# Designing a nanobody against a MoaD/ThiS family protein

The target was a MoaD/ThiS family protein from Clostridia, possibly one domain of it, and the binder was a 113-residue nanobody.

Target sequence: MDIHVKLYGLLRRYGNENGGITLHMVSGITVQDVLNELKIPKGLYALTVVNGSVVKPETKLEEDKIEIIVYPPVNGG

Starting nanobody: QVQLQESGGGLVQAGGSLRLSCAASGNISSLEPMGWYRQAPGKEREFVAAIPDGGRTPYADSVKGRFTISRDNAKNTVYLQMNSLKPEDTAVYYCASFDSGYWGQGTQVTVSS

Co-folded model of the target and the binder:
């Protein structure tokens, strides 16, 4: 499966230039597996969005083409 | 620095509509990923909607089909169109900038039955 990950704010440092990165992973993995692959610590992200839908990190990725957008917390630092 | 100013809140009867605006100023891109959160009395602030720099706009399940987030890049303004309002939508609504990490001051929405 092709997974395009977009990272905002401070999370950009875990991706390629401009916070985008494309991964090729097996089907049946979770959003948390993707976050672990990128080495994003728990607590550094607030919202995970898969193909426009807000999901929990435990959500399984079942589509062939996946966009994941990860939003940081907005608590002023 | 970034400043976010919400407006458009008020008192409305159940079933009514309101449009919130969030005007952004300062050192902020017109493509800044933005969003709306809300906080009801005695509850934690909860996600409502986001608008990324491109692509689909996510919504909380409780507002899907009733609320629409949009932006006017020329005015550096993000909107939240709220239709079919319910008393449980009563809250202070906050605009947020995800890249720069700022909140607005909030605007009160009160929905009476």
């Amino acid at each position: 499966m092709d997974i395009h990950v977009k990272l905002y704010g401070l999370l950009r440092r875990y991706g390629n230039e401009n916070g985008g990165i494309t991964l090729h992973m097996v089907s049946g993995i979770t959003v948390q597996d993707v976050l672990n692959e990128l080495k994003i610590p728990k607590g550094l992200y607030a919202l995970t969005v898969v193909n426009g839908s807000v999901v929990k990190p435990e959500t399984k990725l079942e589509e062939d083409k996946i966009e994941i957008i990860v939003y940081p917390p907005v608590n002023g630092g | 620095q970034v400043q976010l100013q919400e407006s458009g809140g008020g008192l409305v009867q159940a079933g009514g509509s309101l449009r919130l605006s969030c005007a952004a100023s300062g050192n902020i891109s017109s493509l800044e990923p933005m969003g709306w959160y809300r906080q009801a009395p005695g509850k934690e602030r909860e996600f409502v909607a986001a608008i990324p720099d491109g692509g689909r706009t996510p919504y909380a399940d409780s507002v899907k089909g009733r609320f629409t987030i949009s932006r006017d890049n020329a005015k550096n303004t993000v909107y939240l169109q709220m239709n079919s309002l319910k008393p449980e939508d009563t809250a202070v609504y906050y605009c947020a900038s995800f890249d720069s990490g700022y909140w607005g001051q909030g605007t009160q929405v009160t929905v009476s039955s």

The target site comprised strand residues such as Tyr8, Val49 and Tyr71, neighbouring loops, Arg12 on a helix, and the tail from Pro72 onward. Numbering runs sequentially along each chain rather than following an antibody scheme. All structures and binding outcomes were computed; none was measured. Each variant carried binder replacements made on the running best and was compared with it.

## 1. Variant F98L

F98L, in CDR3, was predicted to weaken binding greatly. Binder Phe98 had packed against target Tyr71, Pro72 and Val74, but with leucine the nanobody could not be placed reliably. Leucine is also hydrophobic, so the loss suggested a need for the broad, flat face of an aromatic ring.

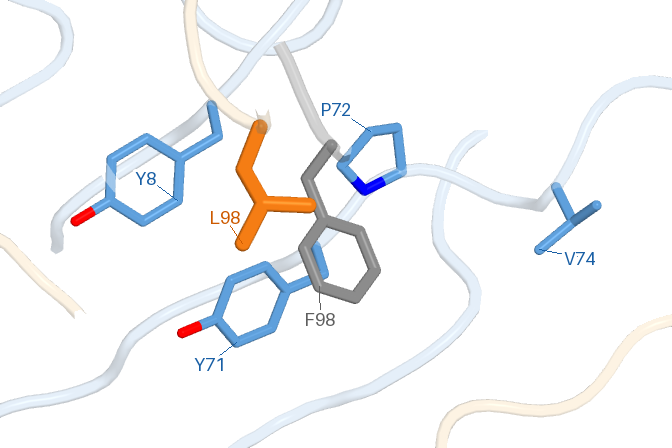
F98L beside target Tyr8, Tyr71, Pro72 and Val74, with the old side chain gray, the new one orange and target residues blue. These views use one predicted model apiece and draw its polar contacts as dashes; the discussion ignores those that don't recur across predictions.

## 2. Variant P52V, P58M, F98Y

Together, P52V, P58M and F98Y were far inferior by the score. The two CDR2 prolines had rested against target Tyr8 and Val49, respectively, and no dependable complex emerged. Replacing prolines can loosen a loop, but the three effects could not be separated.

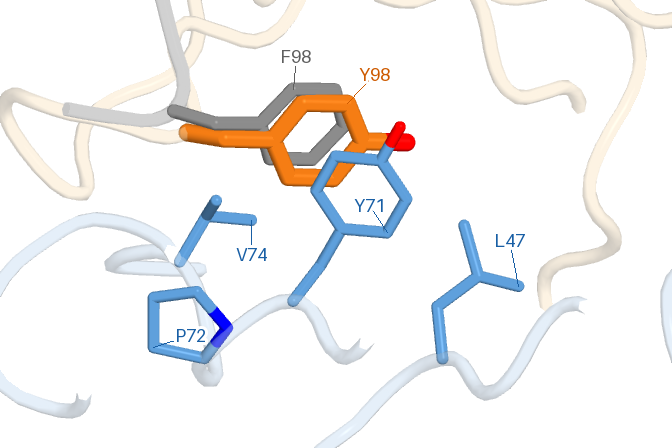
F98Y with target Leu47, Tyr71, Pro72 and Val74.

## 3. Variant P33W, T57K, A96Y

The combination of P33W, T57K and A96Y was predicted to weaken binding sharply, and its position on the target was uncertain. Binder Pro33, in CDR1, had packed against target Tyr8, and Ala96, in CDR3, against target Val74; Thr57 only grazed the target. Large rings may have crowded spaces that suited compact residues.

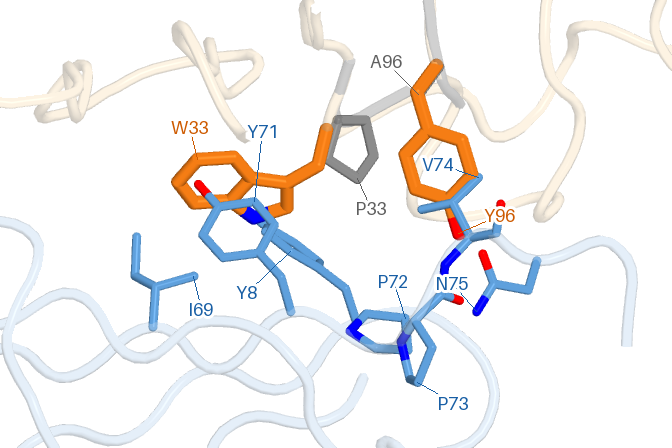
P33W and A96Y laid onto the earlier design's pose, near target Tyr8, Tyr71 and Val74.

## 4. Variant P52Q, F98Y, Y102T

P52Q, F98Y and Y102T left the score about level, and the running best stayed. Binder Tyr98 kept all the phenylalanine's partners, while position 102 remained peripheral. Binder Gln52 still lay against target Tyr8, reached Ile69 and hydrogen-bonded to Tyr71. However, binder Asp53 lost its salt bridge to target Lys6 and its side-chain hydrogen bond and packing with Tyr8, so gains and losses may have cancelled.

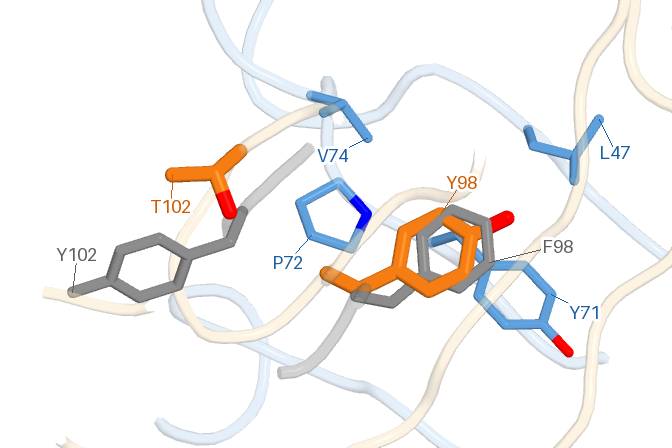
F98Y and Y102T with target Leu47, Tyr71, Pro72 and Val74.

## 5. Variant D53T, Y59F, A96S

With D53T, Y59F and A96S, the design was far inferior by the score and had no trustworthy pose. The replacements removed the charge that paired with target Lys6, took the hydroxyl from CDR2 Tyr59, and put a polar group where binder Ala96 had met target Val74. Any of these could have contributed.

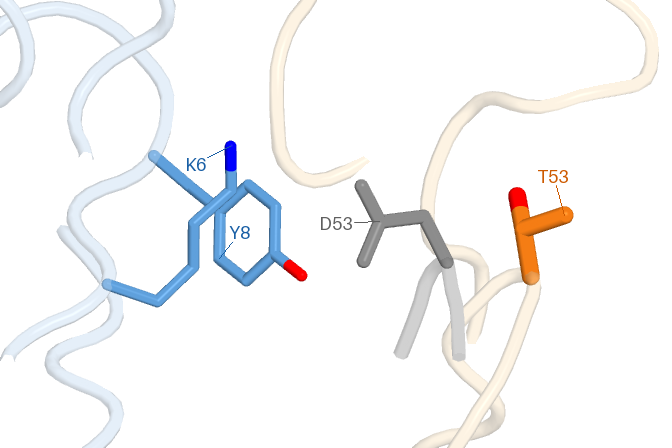
D53T with target Lys6 and Tyr8.

## 6. Variant P52A, A96S, D99Y

P52A, A96S and D99Y were predicted to weaken binding severely. Binder Asp99, in CDR3, had hydrogen-bonded to the backbone of target Gly9 and formed a salt bridge with Arg12. Tyrosine offered bulk in place of that charge, while the other replacements altered residues lying against target Tyr8 and Val74. No reliable complex was available to show which mattered.

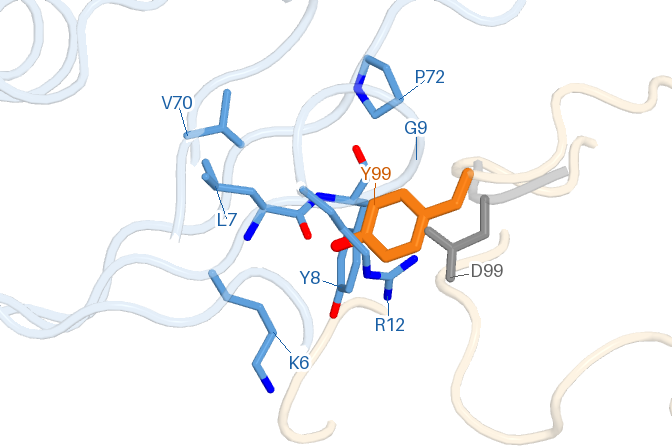
D99Y laid onto the earlier design's pose, near target Tyr8, Gly9 and Arg12.

## 7. Variant Y102Q

Y102Q was predicted to strengthen binding and became the running best. At this CDR3 position, both tyrosine and glutamine merely brushed target Val74, so the contacts did not explain the gain.

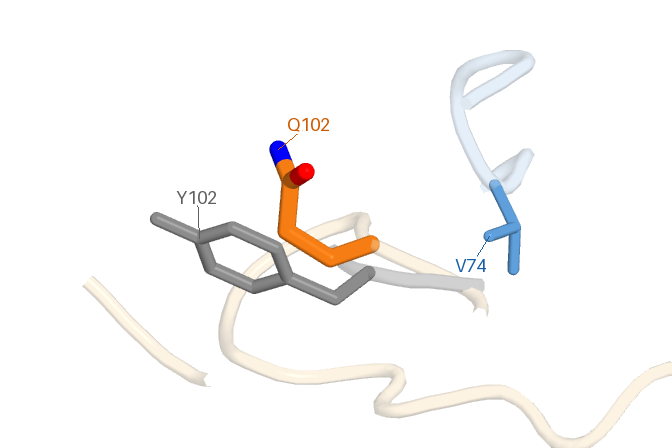
Y102Q with target Val74.

## 8. Variant G54N, P58M, Q102I

By the score, G54N, P58M and Q102I made a far inferior design, with no well-defined pose. Binder Gly54 and Gln102 had made only glancing contacts, whereas Pro58 had packed against target Val49. P58M had also appeared in variant 2, which cast suspicion on it without isolating it.

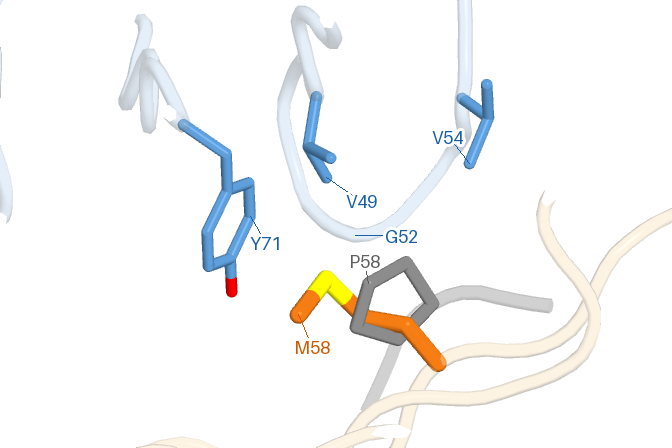
P58M with target Val49, Gly52, Val54 and Tyr71.

## 9. Variant D53T, D99N, G101D

The set D53T, D99N and G101D was superior by the score and was carried forward. Binder Gly101, in CDR3, had made a backbone hydrogen bond with target Asn75. Asp101 now hydrogen-bonded to the backbone of target Asn75, Gly76 and Gly77, and its own backbone bonded to both glycines. A carboxylate suits such a tail, where exposed backbone amides offer hydrogen-bond donors.

Binder Thr53 gave up the salt bridge to target Lys6 but kept packing and a backbone hydrogen bond with Tyr8. Binder Asn99 retained the bond to target Gly9 and lay against Arg12 without a salt bridge. Binder Pro52 also reached target Ile69, and Trp103 re-formed a bond to the backbone of target Val74. Neither salt bridge was indispensable, and the grip on the tail was a plausible, though unisolated, source of the gain.

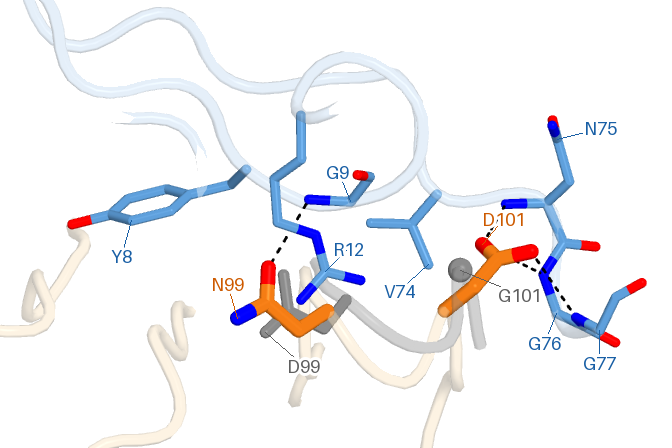
G101D and D99N with target Gly9, Arg12, Asn75, Gly76 and Gly77.

## 10. Variant R56K, P58K, F98M

R56K, P58K and F98M were predicted to weaken binding greatly, leaving the docking unresolved. Binder Arg56, in CDR2, had packed against target Asn51 and hydrogen-bonded to its backbone. The variant shortened that side chain, put a charge beside hydrophobic target Val49 and removed the ring at binder position 98. All were plausible liabilities.

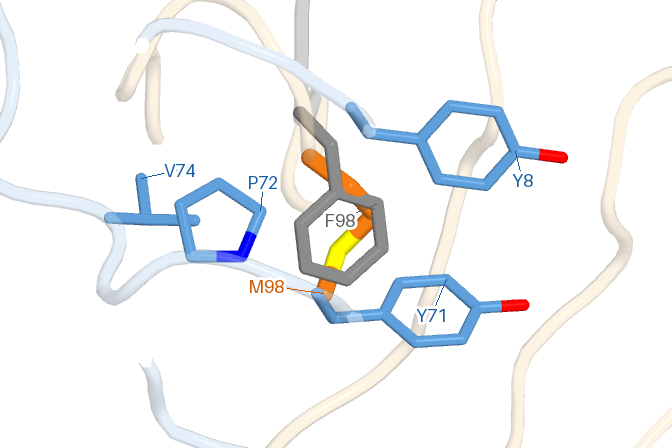
F98M laid onto the earlier design's pose, with target Tyr8, Tyr71, Pro72 and Val74.

## 11. Variant R56N, F98Y, Q102Y

The variant carrying R56N, F98Y and Q102Y was inferior by the score. Binder Asn56, probably too short, lost arginine's hydrogen bond and barely reached target Asn51. Binder Tyr98 preserved the ring's contacts, but Asp101 no longer packed against target Gly77. Q102Y also reversed an earlier favorable replacement, so the decline could not be assigned to position 56 alone.

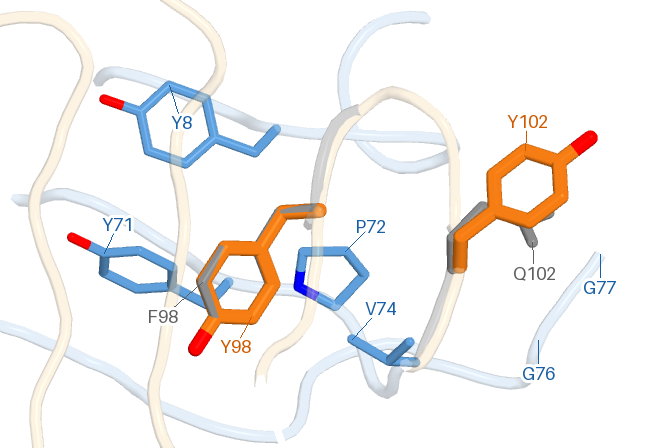
F98Y and Q102Y near target Tyr71, Pro72, Val74, Gly76 and Gly77.

## 12. Variant R56K, Y59R, A96M

R56K, Y59R and A96M proved far inferior by the score, and no credible pose was found. Lysine keeps arginine's charge but lacks the flat guanidinium group, which may have suited target Asn51. Methionine may have been too long beside target Val74, and binder Tyr59, which had skimmed target Val54, became charged. The cause remained unresolved.

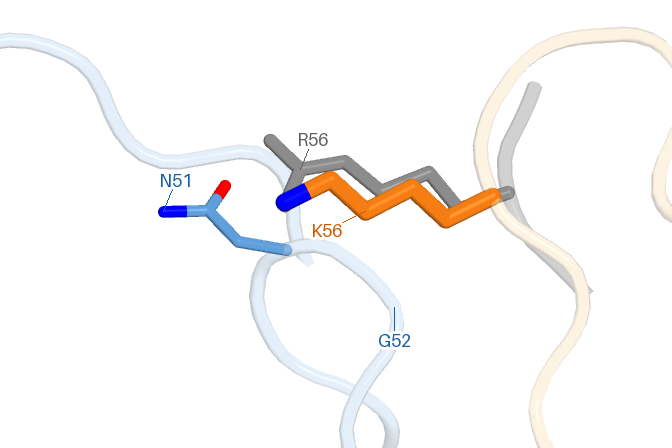
R56K with target Asn51 and Gly52.

## 13. Variant Y59Q

On its own, Y59Q was predicted to weaken binding greatly. Both side chains only grazed target Val54, yet contacts shifted elsewhere. Binder Phe98 lost target Pro72, and Asp101 lost its packing and hydrogen bond with target Asn75. New contacts from binder Tyr37, Thr53 and Asn99 to target Val74, Tyr8 and Arg12, respectively, did not compensate. Tyr59 may have supported the nanobody's shape or orientation indirectly.

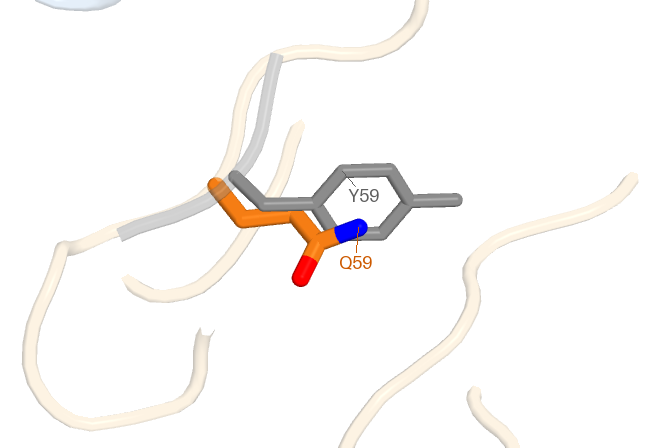
Y59Q, with no target residue close enough to be drawn.

## 14. Variant P33V, G54L, P58F

Combining P33V, G54L and P58F gave a far inferior score and an uncertain placement. The binder lost the prolines that had rested against target Tyr8 and Val49, along with a flexible CDR2 glycine. Altered loop shape was a possible explanation, as was crowding by phenylalanine.

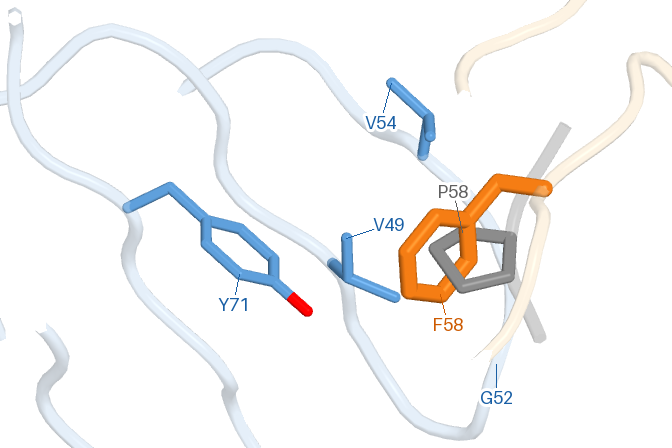
P58F with target Val49, Gly52, Val54 and Tyr71.

## 15. Variant G54Q, F98Y, S100Y

G54Q, F98Y and S100Y were predicted to strengthen binding, and this variant became the running best. Binder Tyr98 packed against target Tyr71, Pro72 and Val74, just as phenylalanine had. Neither Gln54 in CDR2 nor Tyr100 in CDR3 touched the target consistently. The contacts therefore left the gain unexplained, and no single replacement could take the credit.

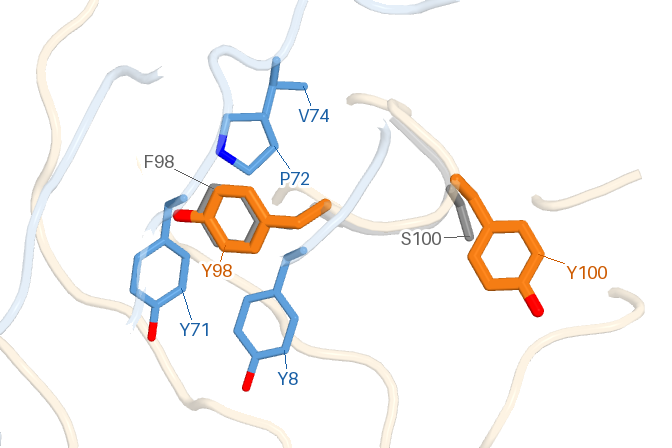
F98Y and S100Y with target Tyr8, Tyr71, Pro72 and Val74.

## 16. Variant Y98Q

Y98Q was far inferior by the score. The binder's ring had covered target Tyr71, Pro72 and Val74, and without it no reliable complex was modelled. A flexible, polar glutamine was probably a poor match for this largely nonpolar patch.

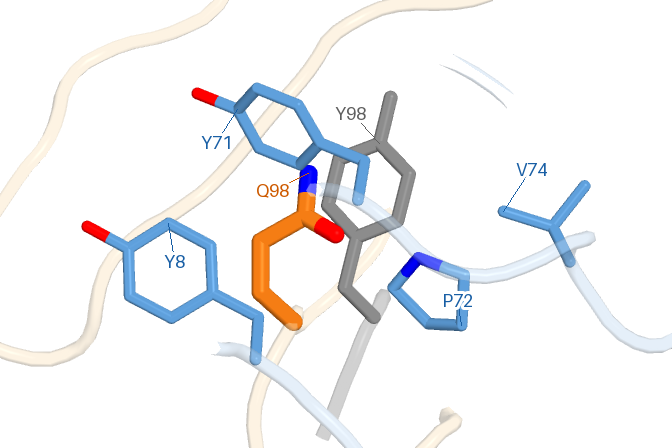
Y98Q with target Tyr8, Tyr71, Pro72 and Val74.

## 17. Variant N99G

The replacement N99G was predicted to weaken binding sharply. Glycine lost asparagine's hydrogen bond to the backbone of target Gly9 and its packing against Arg12. Binder Pro52 also lost target Ile69, although Thr53 gained contacts with target Tyr8. Since aspartate and asparagine had both made the Gly9 bond, a short polar side chain appeared to help anchor CDR3.

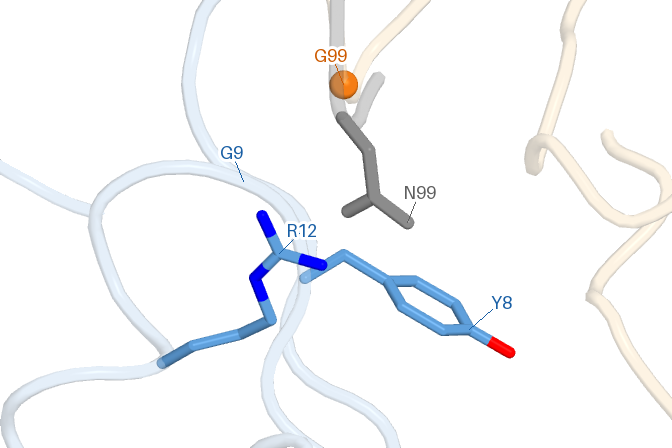
N99G with target Tyr8, Gly9 and Arg12.

## 18. Variant Y98L

Y98L gave a far inferior score. The packing against target Tyr71, Pro72 and Val74 gave way to an uncertain pose, as in variant 1. Leucine's failure in both backgrounds supported the inference that hydrophobicity alone was insufficient here.

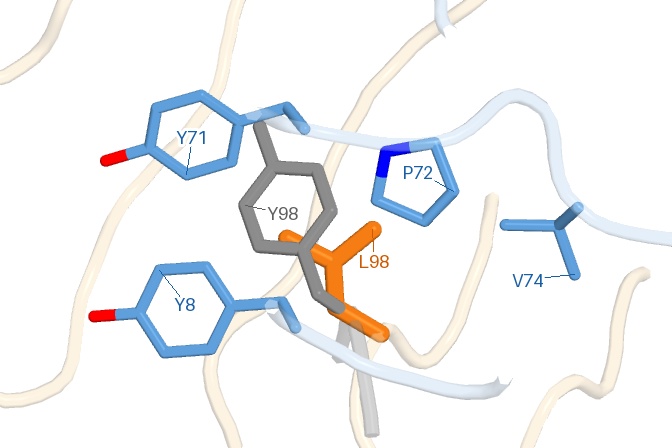
Y98L with target Tyr8, Tyr71, Pro72 and Val74.

## The final design and what the target wants

Variant 15 was the overall best, far superior to the start by the score and with a confidently predicted interface. It carried D53T, G54Q, F98Y, D99N, S100Y, G101D and Y102Q.

Final nanobody: QVQLQESGGGLVQAGGSLRLSCAASGNISSLEPMGWYRQAPGKEREFVAAIPTQGRTPYADSVKGRFTISRDNAKNTVYLQMNSLKPEDTAVYYCASYNYDQWGQGTQVTVSS

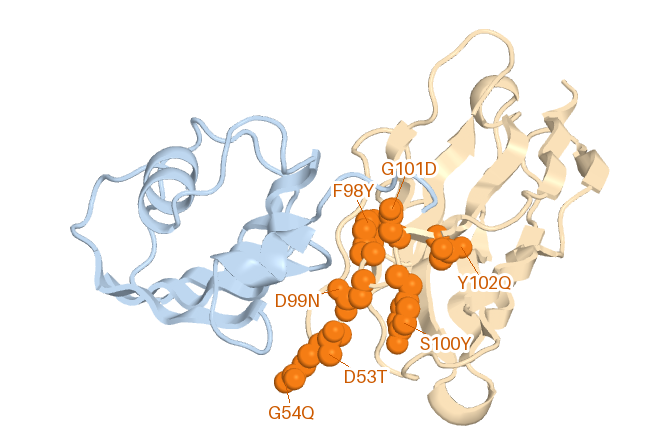
The whole final complex, with the target pale blue, the binder pale orange and side chains that differ from the start as orange spheres.

The predictions favored an aromatic ring at binder position 98, either phenylalanine or tyrosine, against target Tyr71, Pro72 and Val74. They also favored a short polar side chain at 99 to bond with the backbone of target Gly9. The best designs held the target's tail through backbone-directed hydrogen bonds from binder Asp101 and Trp103, and preferred glutamine to tyrosine at 102 for unclear reasons. Salt bridges to target Lys6 and Arg12 were dispensable.

Elsewhere, binder Pro33, Pro52 and Thr53 met target Tyr8, while Phe47 and Ala50 packed against target Leu47 and Tyr71, respectively. The predictions favored keeping the long Arg56 at target Asn51, and compact, nonpolar Pro33, Pro58 and Ala96 against target Tyr8, Val49 and Val74, although these positions were only changed in combinations. The clearest things to avoid were leucine or glutamine at binder position 98, glycine at 99, and glutamine in place of Tyr59, which mattered despite scarcely touching the target.